# Substitutions in a minibinder against a DUF2911 protein

The starting design is a 66-residue helical minibinder that sits against a DUF2911 domain-containing protein from Chitinophagaceae. All structures and outcomes here are computed predictions, not measurements, and real binding may differ.

Target sequence: MKKVLGLLAVTLTLGGALFAQEKKKPASPLDSVSATIKGGAAVSIVYSRPSVKGRTIGKDLEPMPGKVWRAGANGATTFEVSKDVKVEGKALPAGKYAFFTIHNGAEWTLIFNKVYKTWGAYDYEKNKAEDALQVTVKDKKAPSFTETLTYTIDAKGDVTLLWGDHAVNFKVKG

Starting binder: NIFTPKQQEELPQAKEEVRLGFRQARAAGIPLTEAQIDEIYDDVAQAYMLNEEQKQELRRLVEAEQ

The two are predicted to dock like this:
Amino acid sequence: MKKVLGLLAVTLTLGGALFAQEKKKPASPLDSVSATIKGGAAVSIVYSRPSVKGRTIGKDLEPMPGKVWRAGANGATTFEVSKDVKVEGKALPAGKYAFFTIHNGAEWTLIFNKVYKTWGAYDYEKNKAEDALQVTVKDKKAPSFTETLTYTIDAKGDVTLLWGDHAVNFKVKG
Amino acid sequence: NIFTPKQQEELPQAKEEVRLGFRQARAAGIPLTEAQIDEIYDDVAQAYMLNEEQKQELRRLVEAEQ
Repeated sequence: MKKVLGLLAVTLTLGGALFAQEKKKPASPLDSVSATIKGGAAVSIVYSRPSVKGRTIGKDLEPMPGKVWRAGANGATTFEVSKDVKVEGKALPAGKYAFFTIHNGAEWTLIFNKVYKTWGAYDYEKNKAEDALQVTVKDKKAPSFTETLTYTIDAKGDVTLLWGDHAVNFKVKG
Repeated sequence: NIFTPKQQEELPQAKEEVRLGFRQARAAGIPLTEAQIDEIYDDVAQAYMLNEEQKQELRRLVEAEQ
């Protein structure tokens, strides 16, 4: 009991909250990314991070071609902006949204829906009228294989979703 | 036993993630209808690469522990 506690001493240099992290991680851990972009808007994404685990995206792993995808795991991925912005040149009011995607061939449709207190995308068809915005971007090949779903936001407002061999980039301007 | 050795090893964590999913849905104000419960099991099954039969066995095991 004494030397095992000494092994946990790595957390003592990082603070008490890390000291309490003995719980096992979920398969799709909850995570977030945020930035204040040029123009002053705060942009944040909260999502659970699925992993590929040797499956084939579009066959036995989401997204399936033409089907709505929560772009995450478990609860809906949320996208929040602190002020009115433009996404790919189209207006998105300040607020919090469920973020969904549809992958069709060389394109991704990005969906920002006002009903964000949902589990995954299972209820999207019922909530489709609450879309605040849809934009379309090109599918890009990721620079390297991304095993675990990753979102990034840079200070210029470039948001990138990386999943397997896919990179989905869209621009947010305040 | 219909689980692979790896799935069997991960089964306690899969069960705990089902319970976490119920707590998260309740905290978000999402009603736990039968459809919502099945969606939570679908998500855990996907995360742990369980087929439909293995998903139903996971559900039986979780419910038996209540």

The binder rests mainly on target loops. Its Ala25 (helix 1), Ile30 (the following loop), Gln36 and Ile40 (helix 2) gather around target Trp119, while binder Glu39 and Asp43 lie against target Tyr122. Binder residues 46 to 49 meet target Ala27, Lys53 and Arg55, and binder Glu17 touches target Pro26 and Ala27.

Each design is made from, and compared with, the parent sequence, meaning the best one so far. Residues belong to the binder unless marked as the target's.

## Helix 2, facing target Trp119 and Tyr122

What does Gln36Met do to the binder's affinity for the target?

Prediction: It lowers it sharply. Gln36 rests against target Trp119, and with methionine there the binder has no reliable placement. Methionine often suits an aromatic neighbour, so the original contact does not explain the loss.

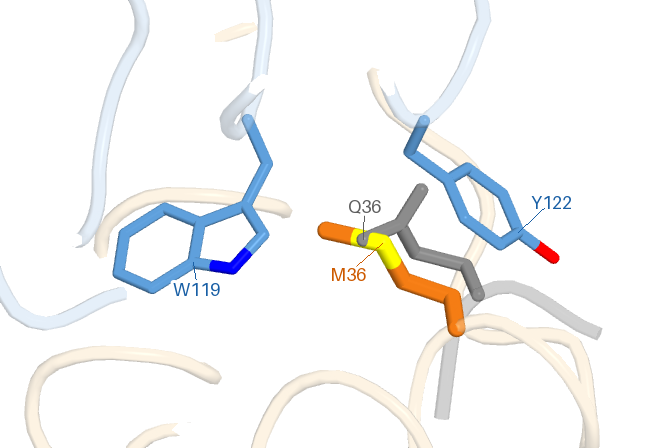
Gln36Met beside target Trp119 and Tyr122, with the old side chain gray, the new one orange and target residues blue. Only one of the repeated predictions is pictured each time, with dashes for its possible hydrogen bonds; the text counts only contacts that most of the models share.

Does Asp43Phe improve or worsen binding?

Prediction: It worsens it greatly. Asp43, on helix 2, forms a salt bridge with target Arg70, hydrogen-bonds to target Trp119 and Tyr122, and lies against that tyrosine. Phenylalanine offers neither the charge nor the hydrogen-bonding oxygens, which probably explains why no convincing complex emerges.

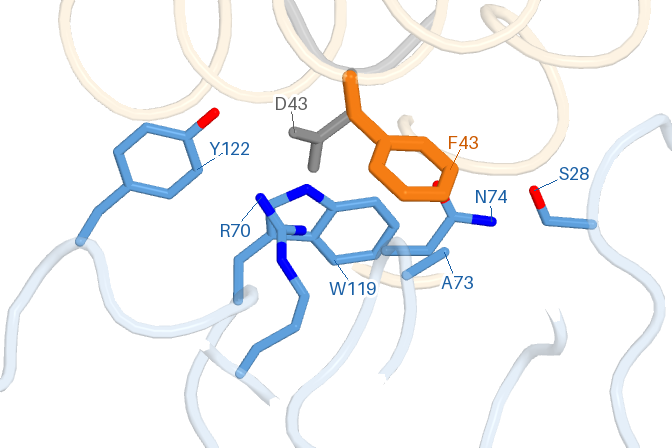
Asp43Phe laid onto the parent's pose, with target Arg70, Asn74, Trp119 and Tyr122.

Consider Ala35Lys. Does it raise, lower or preserve binding?

Prediction: It raises it. Ala35, on helix 2, makes no consistent contact, whereas the long, positively charged lysine reaches target Asp123 and forms a salt bridge. That pairing is the likely benefit, though binder Gln13 also gains contact with target Lys24. Lys35 is carried forward.

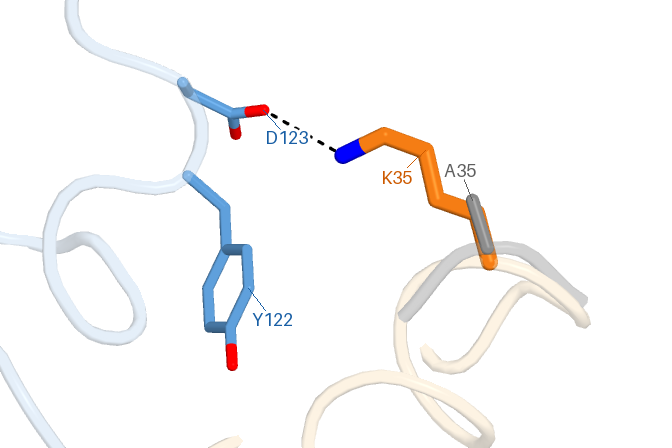
Ala35Lys with target Tyr122 and Asp123.

Does Asp43Glu hurt binding?

Prediction: Yes, severely. Glutamate keeps the charge that Asp43 presents to target Arg70, yet the binder can no longer be placed with confidence. The extra methylene plausibly moves the carboxylate out of position for that salt bridge and for hydrogen bonding to target Trp119 and Tyr122.

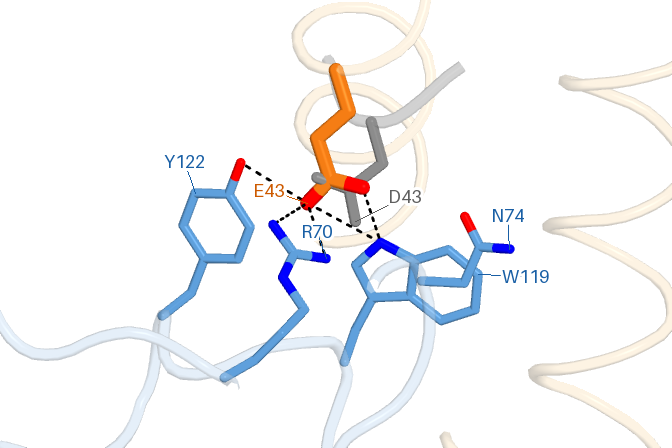
Asp43Glu among target Arg70, Asn74, Trp119 and Tyr122.

Relative to the parent sequence, is the Gln36Val design a tighter or a looser binder?

Prediction: Tighter. Valine keeps the contact with target Trp119. Elsewhere, Leu20 meets target Pro26 and Gln24 hydrogen-bonds to target Asn74, while Gln46, Tyr48 and Met49 lose their respective contacts with target Arg55, Ala27 and Lys53. Since methionine fares badly here, a compact shape may matter more than hydrophobicity alone. Val36 joins Lys35 in the parent sequence.

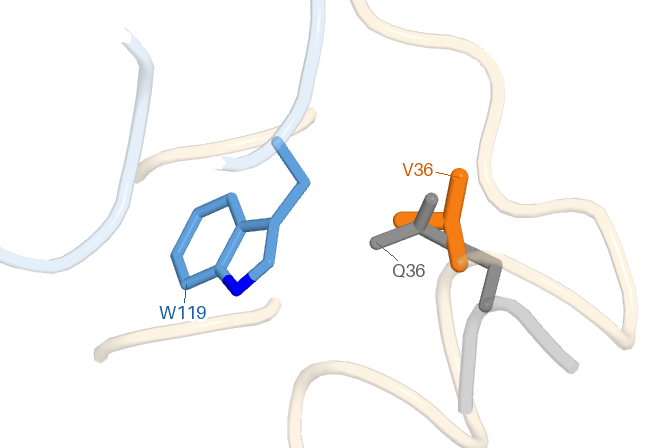
Gln36Val beside target Trp119.

## Both helices and the loop between them

How does a design with Ala25Phe and Gly29Gln bind compared with the parent sequence?

Prediction: Far more weakly. In the parent, Ala25 sits against target Trp119 and the loop residue Gly29 grazes target Lys117. The new design has no dependable bound position. Phenylalanine may crowd the tryptophan, or the loop may miss glycine's flexibility, but the effects cannot be separated.

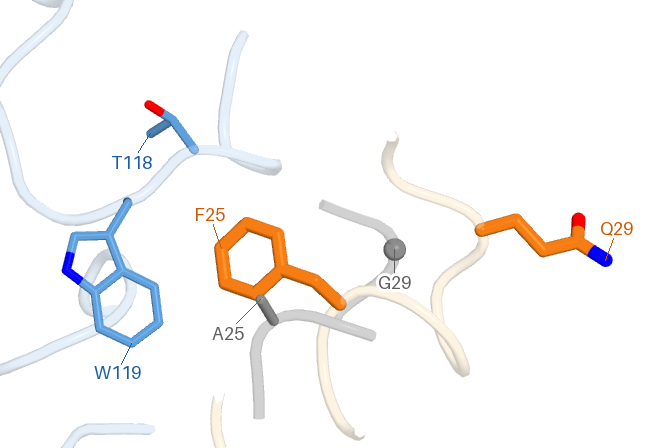
Ala25Phe and Gly29Gln with target Thr118 and Trp119.

What does Glu39Ile do to affinity?

Prediction: It lowers it substantially. Glu39, on helix 2, lies against target Tyr122, near the like charge of target Asp123. Isoleucine removes that charge and touches both target Trp119 and Tyr122. Val36 also reaches the tyrosine, and backbone hydrogen bonds form to target Lys53 and Arg55. However, Asp43 loses its hydrogen bond to target Tyr122, and Leu20 and Gln24 let go of target Pro26 and Asn74. These losses may outweigh the added packing.

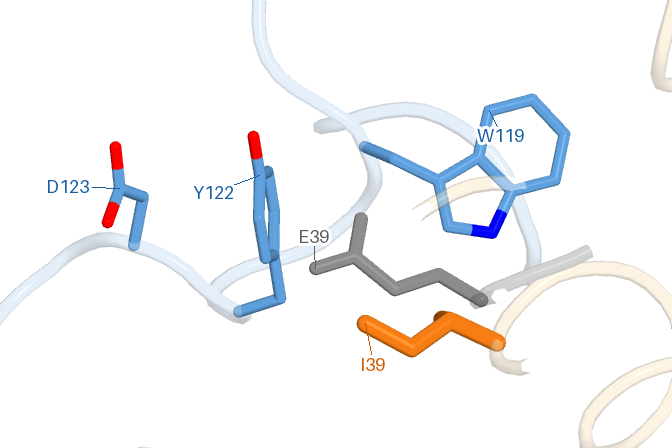
Glu39Ile with target Trp119, Tyr122 and Asp123.

Do Glu17Leu and Asp43Asn together improve or worsen binding?

Prediction: They worsen it greatly, leaving no well-defined complex. Leucine cannot reproduce the hydrogen bond from Glu17 to the backbone of target Ala27, and neutral asparagine cannot replace the salt bridge from Asp43 to target Arg70. The other substitutions at position 43 cast suspicion on asparagine, but either change could be responsible.

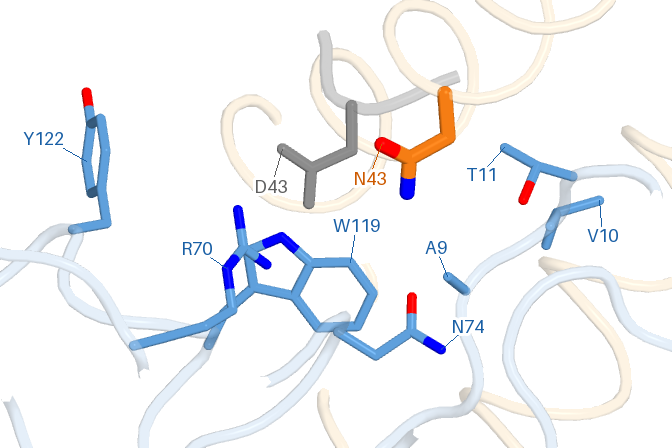
Asp43Asn with target residues including Arg70, Asn74, Trp119 and Tyr122.

Consider Ala25Leu with Glu39Leu. Does the pair raise, lower or preserve binding?

Prediction: It lowers it sharply. Leu25 still touches target Trp119 and Leu39 still touches target Tyr122, but the binder shifts. Gln13 gains contact with target Lys25 and Pro26, and Val36 with target Tyr122. Meanwhile Glu17 and Leu20 lose packing against target Ala27 and Pro26, and Gln24 loses its hydrogen bond to target Asn74. Neither leucine can be blamed alone.

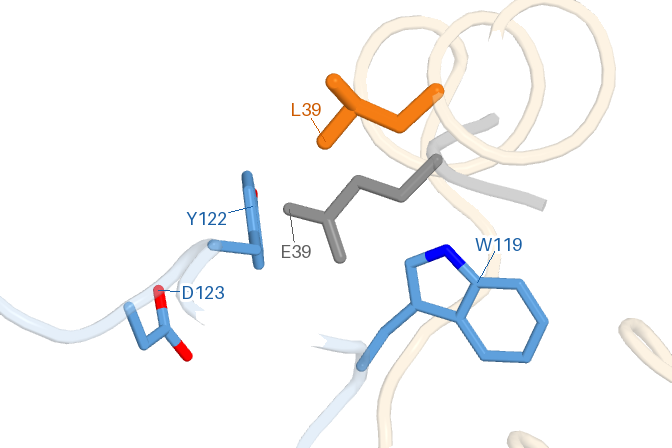
Glu39Leu with target Trp119, Tyr122 and Asp123.

Does Asp43Met hurt binding?

Prediction: Yes, badly, and the binder's placement becomes uncertain. Methionine is flexible but cannot stand in for the polar bonds to target Arg70, Trp119 and Tyr122. Taken with phenylalanine and glutamate, it suggests that this site needs both the charge and the short reach of aspartate.

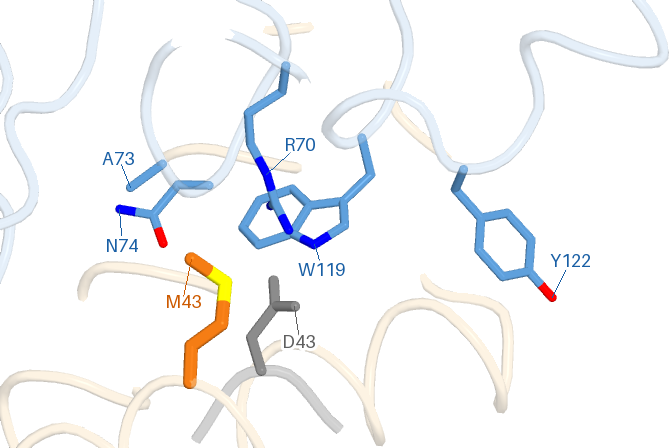
Asp43Met among target Arg70, Ala73, Asn74, Trp119 and Tyr122.

Is the design with Gln13Tyr and Gly29Asp a tighter or a looser binder than the parent sequence?

Prediction: Looser. Gln13, on helix 1, only brushes target Lys24 and Lys25, as Gly29 does target Lys117. Tyr13 now rests on target Lys24, and Asp29 lies against target Lys117 and forms a salt bridge with it. These contacts look helpful and do not account for the decline, which could come from either substitution.

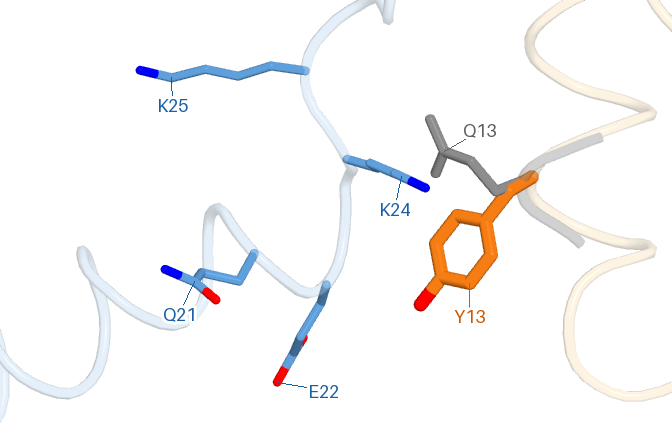
Gln13Tyr with target Gln21, Glu22, Lys24 and Lys25.

How does the Ile40Arg design bind compared with the parent sequence?

Prediction: Much more weakly. Ile40, on helix 2, supplies part of the nonpolar surface around target Trp119, and with arginine no trustworthy arrangement is found. A long, charged side chain is probably hard to accommodate in this patch.

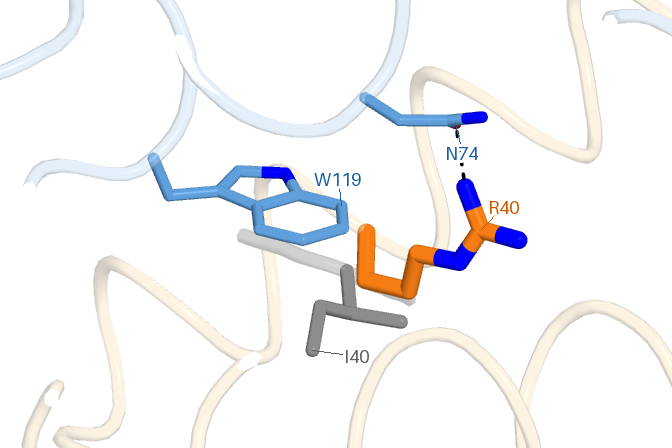
Ile40Arg with target Asn74 and Trp119.

## Around target Ala27, Arg55 and Tyr122

What do Glu17Asp and Gln46Phe together do to affinity?

Prediction: They raise it. On helix 1, the shorter Asp17 keeps the hydrogen bond to the backbone of target Ala27, while its packing moves from that alanine to target Pro26. On helix 2, Gln46 has no lasting contact in the parent, whereas Phe46 lies against target Leu61, a natural hydrophobic partner, and makes a backbone hydrogen bond to target Arg55.

The neighbours engage too: Ala47 makes a backbone hydrogen bond to target Lys53, Tyr48 meets target Ala27, and Met49 meets target Lys53. Gln24 gives up its bond to target Asn74. The end of helix 2 seems better seated, although neither substitution is tested alone. Both are carried forward.

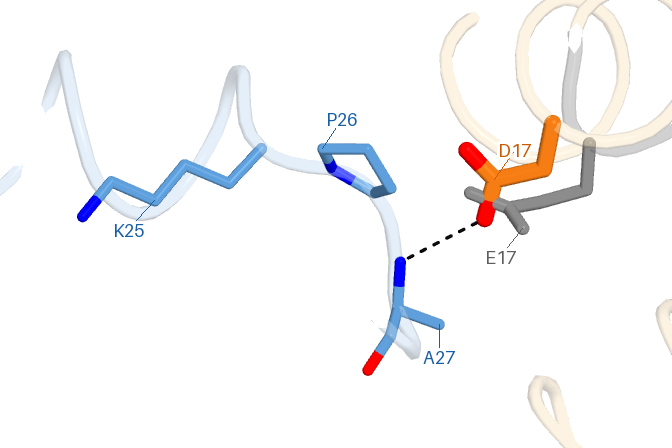
Glu17Asp with target Lys25, Pro26 and Ala27.

Does Tyr48Gln improve or worsen binding?

Prediction: It worsens it greatly. Tyr48, at the end of helix 2, rests on target Ala27, while glutamine finds no stable partner. Phe46 loses its backbone bond to target Arg55, and Met49 leaves target Lys53 and Arg55. New contacts from Gln24 to target Ser48 and Asn74, and from Glu39 to target Trp119, apparently do not compensate. The ring may help hold this whole stretch in place.

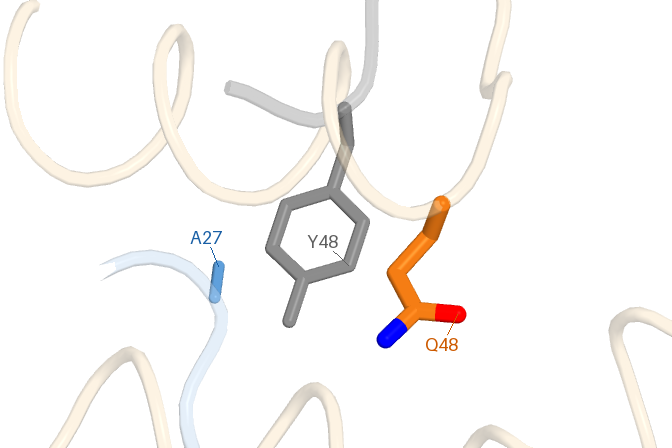
Tyr48Gln beside target Ala27.

Consider Glu39Gln. Does it raise, lower or preserve binding?

Prediction: It preserves it. Glutamine keeps the packing against target Tyr122 and removes the negative charge near target Asp123, so that repulsion seems to cost little. The parent sequence retains Glu39.

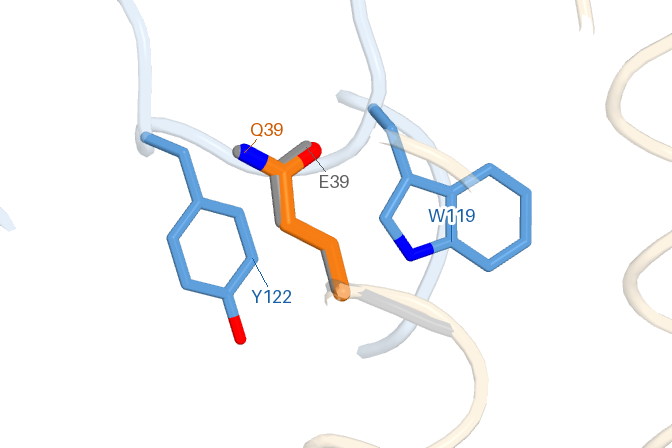
Glu39Gln with target Trp119 and Tyr122.

Does Glu39Asp hurt binding?

Prediction: No, binding is essentially unchanged. The shorter acid still touches target Tyr122, and its charge is no longer close to target Asp123. With glutamate, glutamine and aspartate comparable and isoleucine much poorer, polarity appears to matter more here than charge or exact length. Glu39 again stays.

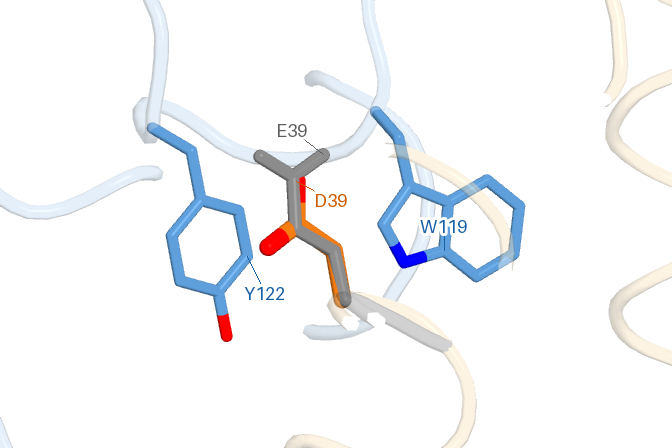
Glu39Asp with target Trp119 and Tyr122.

Relative to the parent sequence, is the design with Gln13Trp and Asp17Trp a tighter or a looser binder?

Prediction: Far looser, with no credible bound arrangement. In the parent, Gln13 lies along target Lys24 and Lys25, while Asp17 touches target Pro26 and bonds to the backbone of target Ala27. Bulky rings may crowd this segment, and tryptophan cannot accept a hydrogen bond as aspartate does. Each substitution's share is unknown.

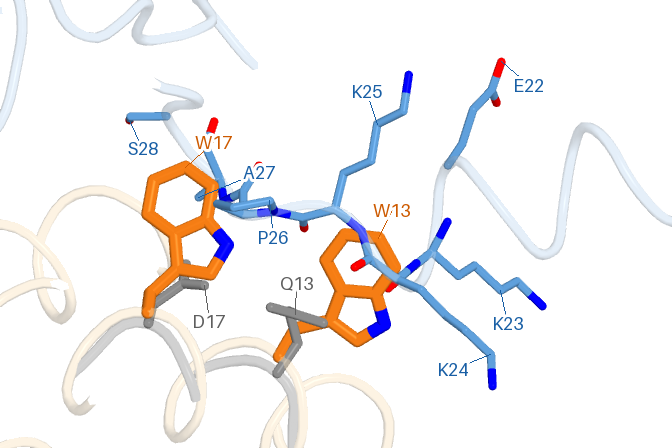
Gln13Trp and Asp17Trp laid onto the parent's pose, with target Glu22 through Ser28.

## The loop after helix 2

How does the Met49Asn design bind compared with the parent sequence?

Prediction: More weakly. Met49 lies against target Lys53 and Arg55, plausibly using the nonpolar stems of their side chains. The shorter, polar asparagine holds no regular contact, and the binder moves. Asp17 parts from target Pro26 and Ala27, and Val36 from target Trp119, although Gln24 picks up target Asn74 and Glu39 reaches the tryptophan.

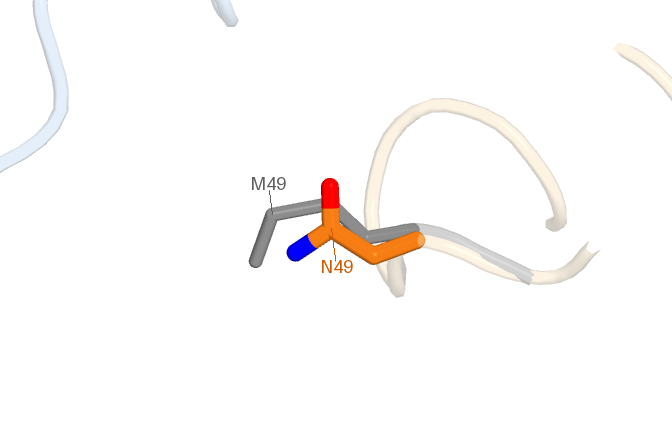
Met49Asn with the parent binder laid onto the new pose and no target residues drawn.

What does Met49Asp do to affinity?

Prediction: It lowers it sharply. An acid might seem a good match for target Lys53 and Arg55, yet the binder has no reliable placement. Together with asparagine, this suggests that methionine's length and nonpolar surface count for more here than a complementary charge.

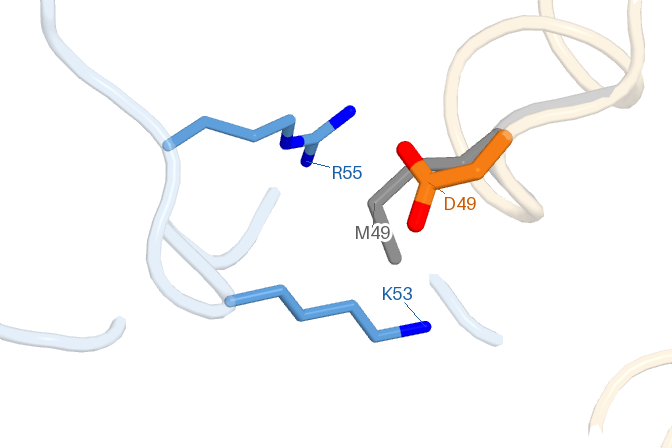
Met49Asp laid onto the parent's pose, with target Lys53 and Arg55.

## The whole interface

The best design in the series carries Glu17Asp, Ala35Lys, Gln36Val and Gln46Phe. It is predicted to bind far better than the starting design, and its interface is modelled with confidence.

Final binder: NIFTPKQQEELPQAKEDVRLGFRQARAAGIPLTEKVIDEIYDDVAFAYMLNEEQKQELRRLVEAEQ

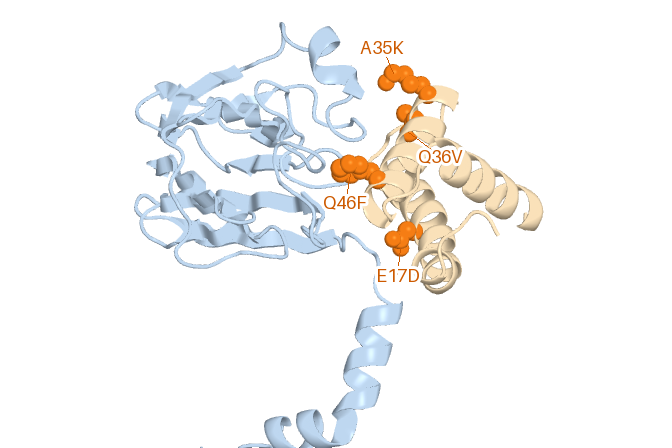
The final complex, with the target pale blue, the binder pale orange and side chains that differ from the start as orange spheres.

The predictions favor a binder that surrounds target Trp119 with compact nonpolar side chains, here Ala25, Ile30, Val36 and Ile40, with Gln24 alongside. Next to this patch they favor aspartate at position 43, linking target Arg70, Trp119 and Tyr122. Position 39 suits a polar side chain, acidic or neutral, and position 35 a lysine that can reach target Asp123.

Around the end of helix 2, they favor large aromatic or hydrophobic residues: Phe46 against target Leu61, Tyr48 against target Ala27, and Met49 against target Lys53 and Arg55. On helix 1, an acid at position 17 bonds to the backbone of target Ala27, though Asp17 and Phe46 are supported only as a pair.

The predictions disfavor replacing Asp43, even with glutamate, as well as methionine at 36, isoleucine at 39, arginine at 40, glutamine at 48 and short polar residues at 49. Bulky residues at 13, 17 and 25, leucine at 39 and replacements for Gly29 also look unfavorable, with less certainty because each appears only alongside another substitution.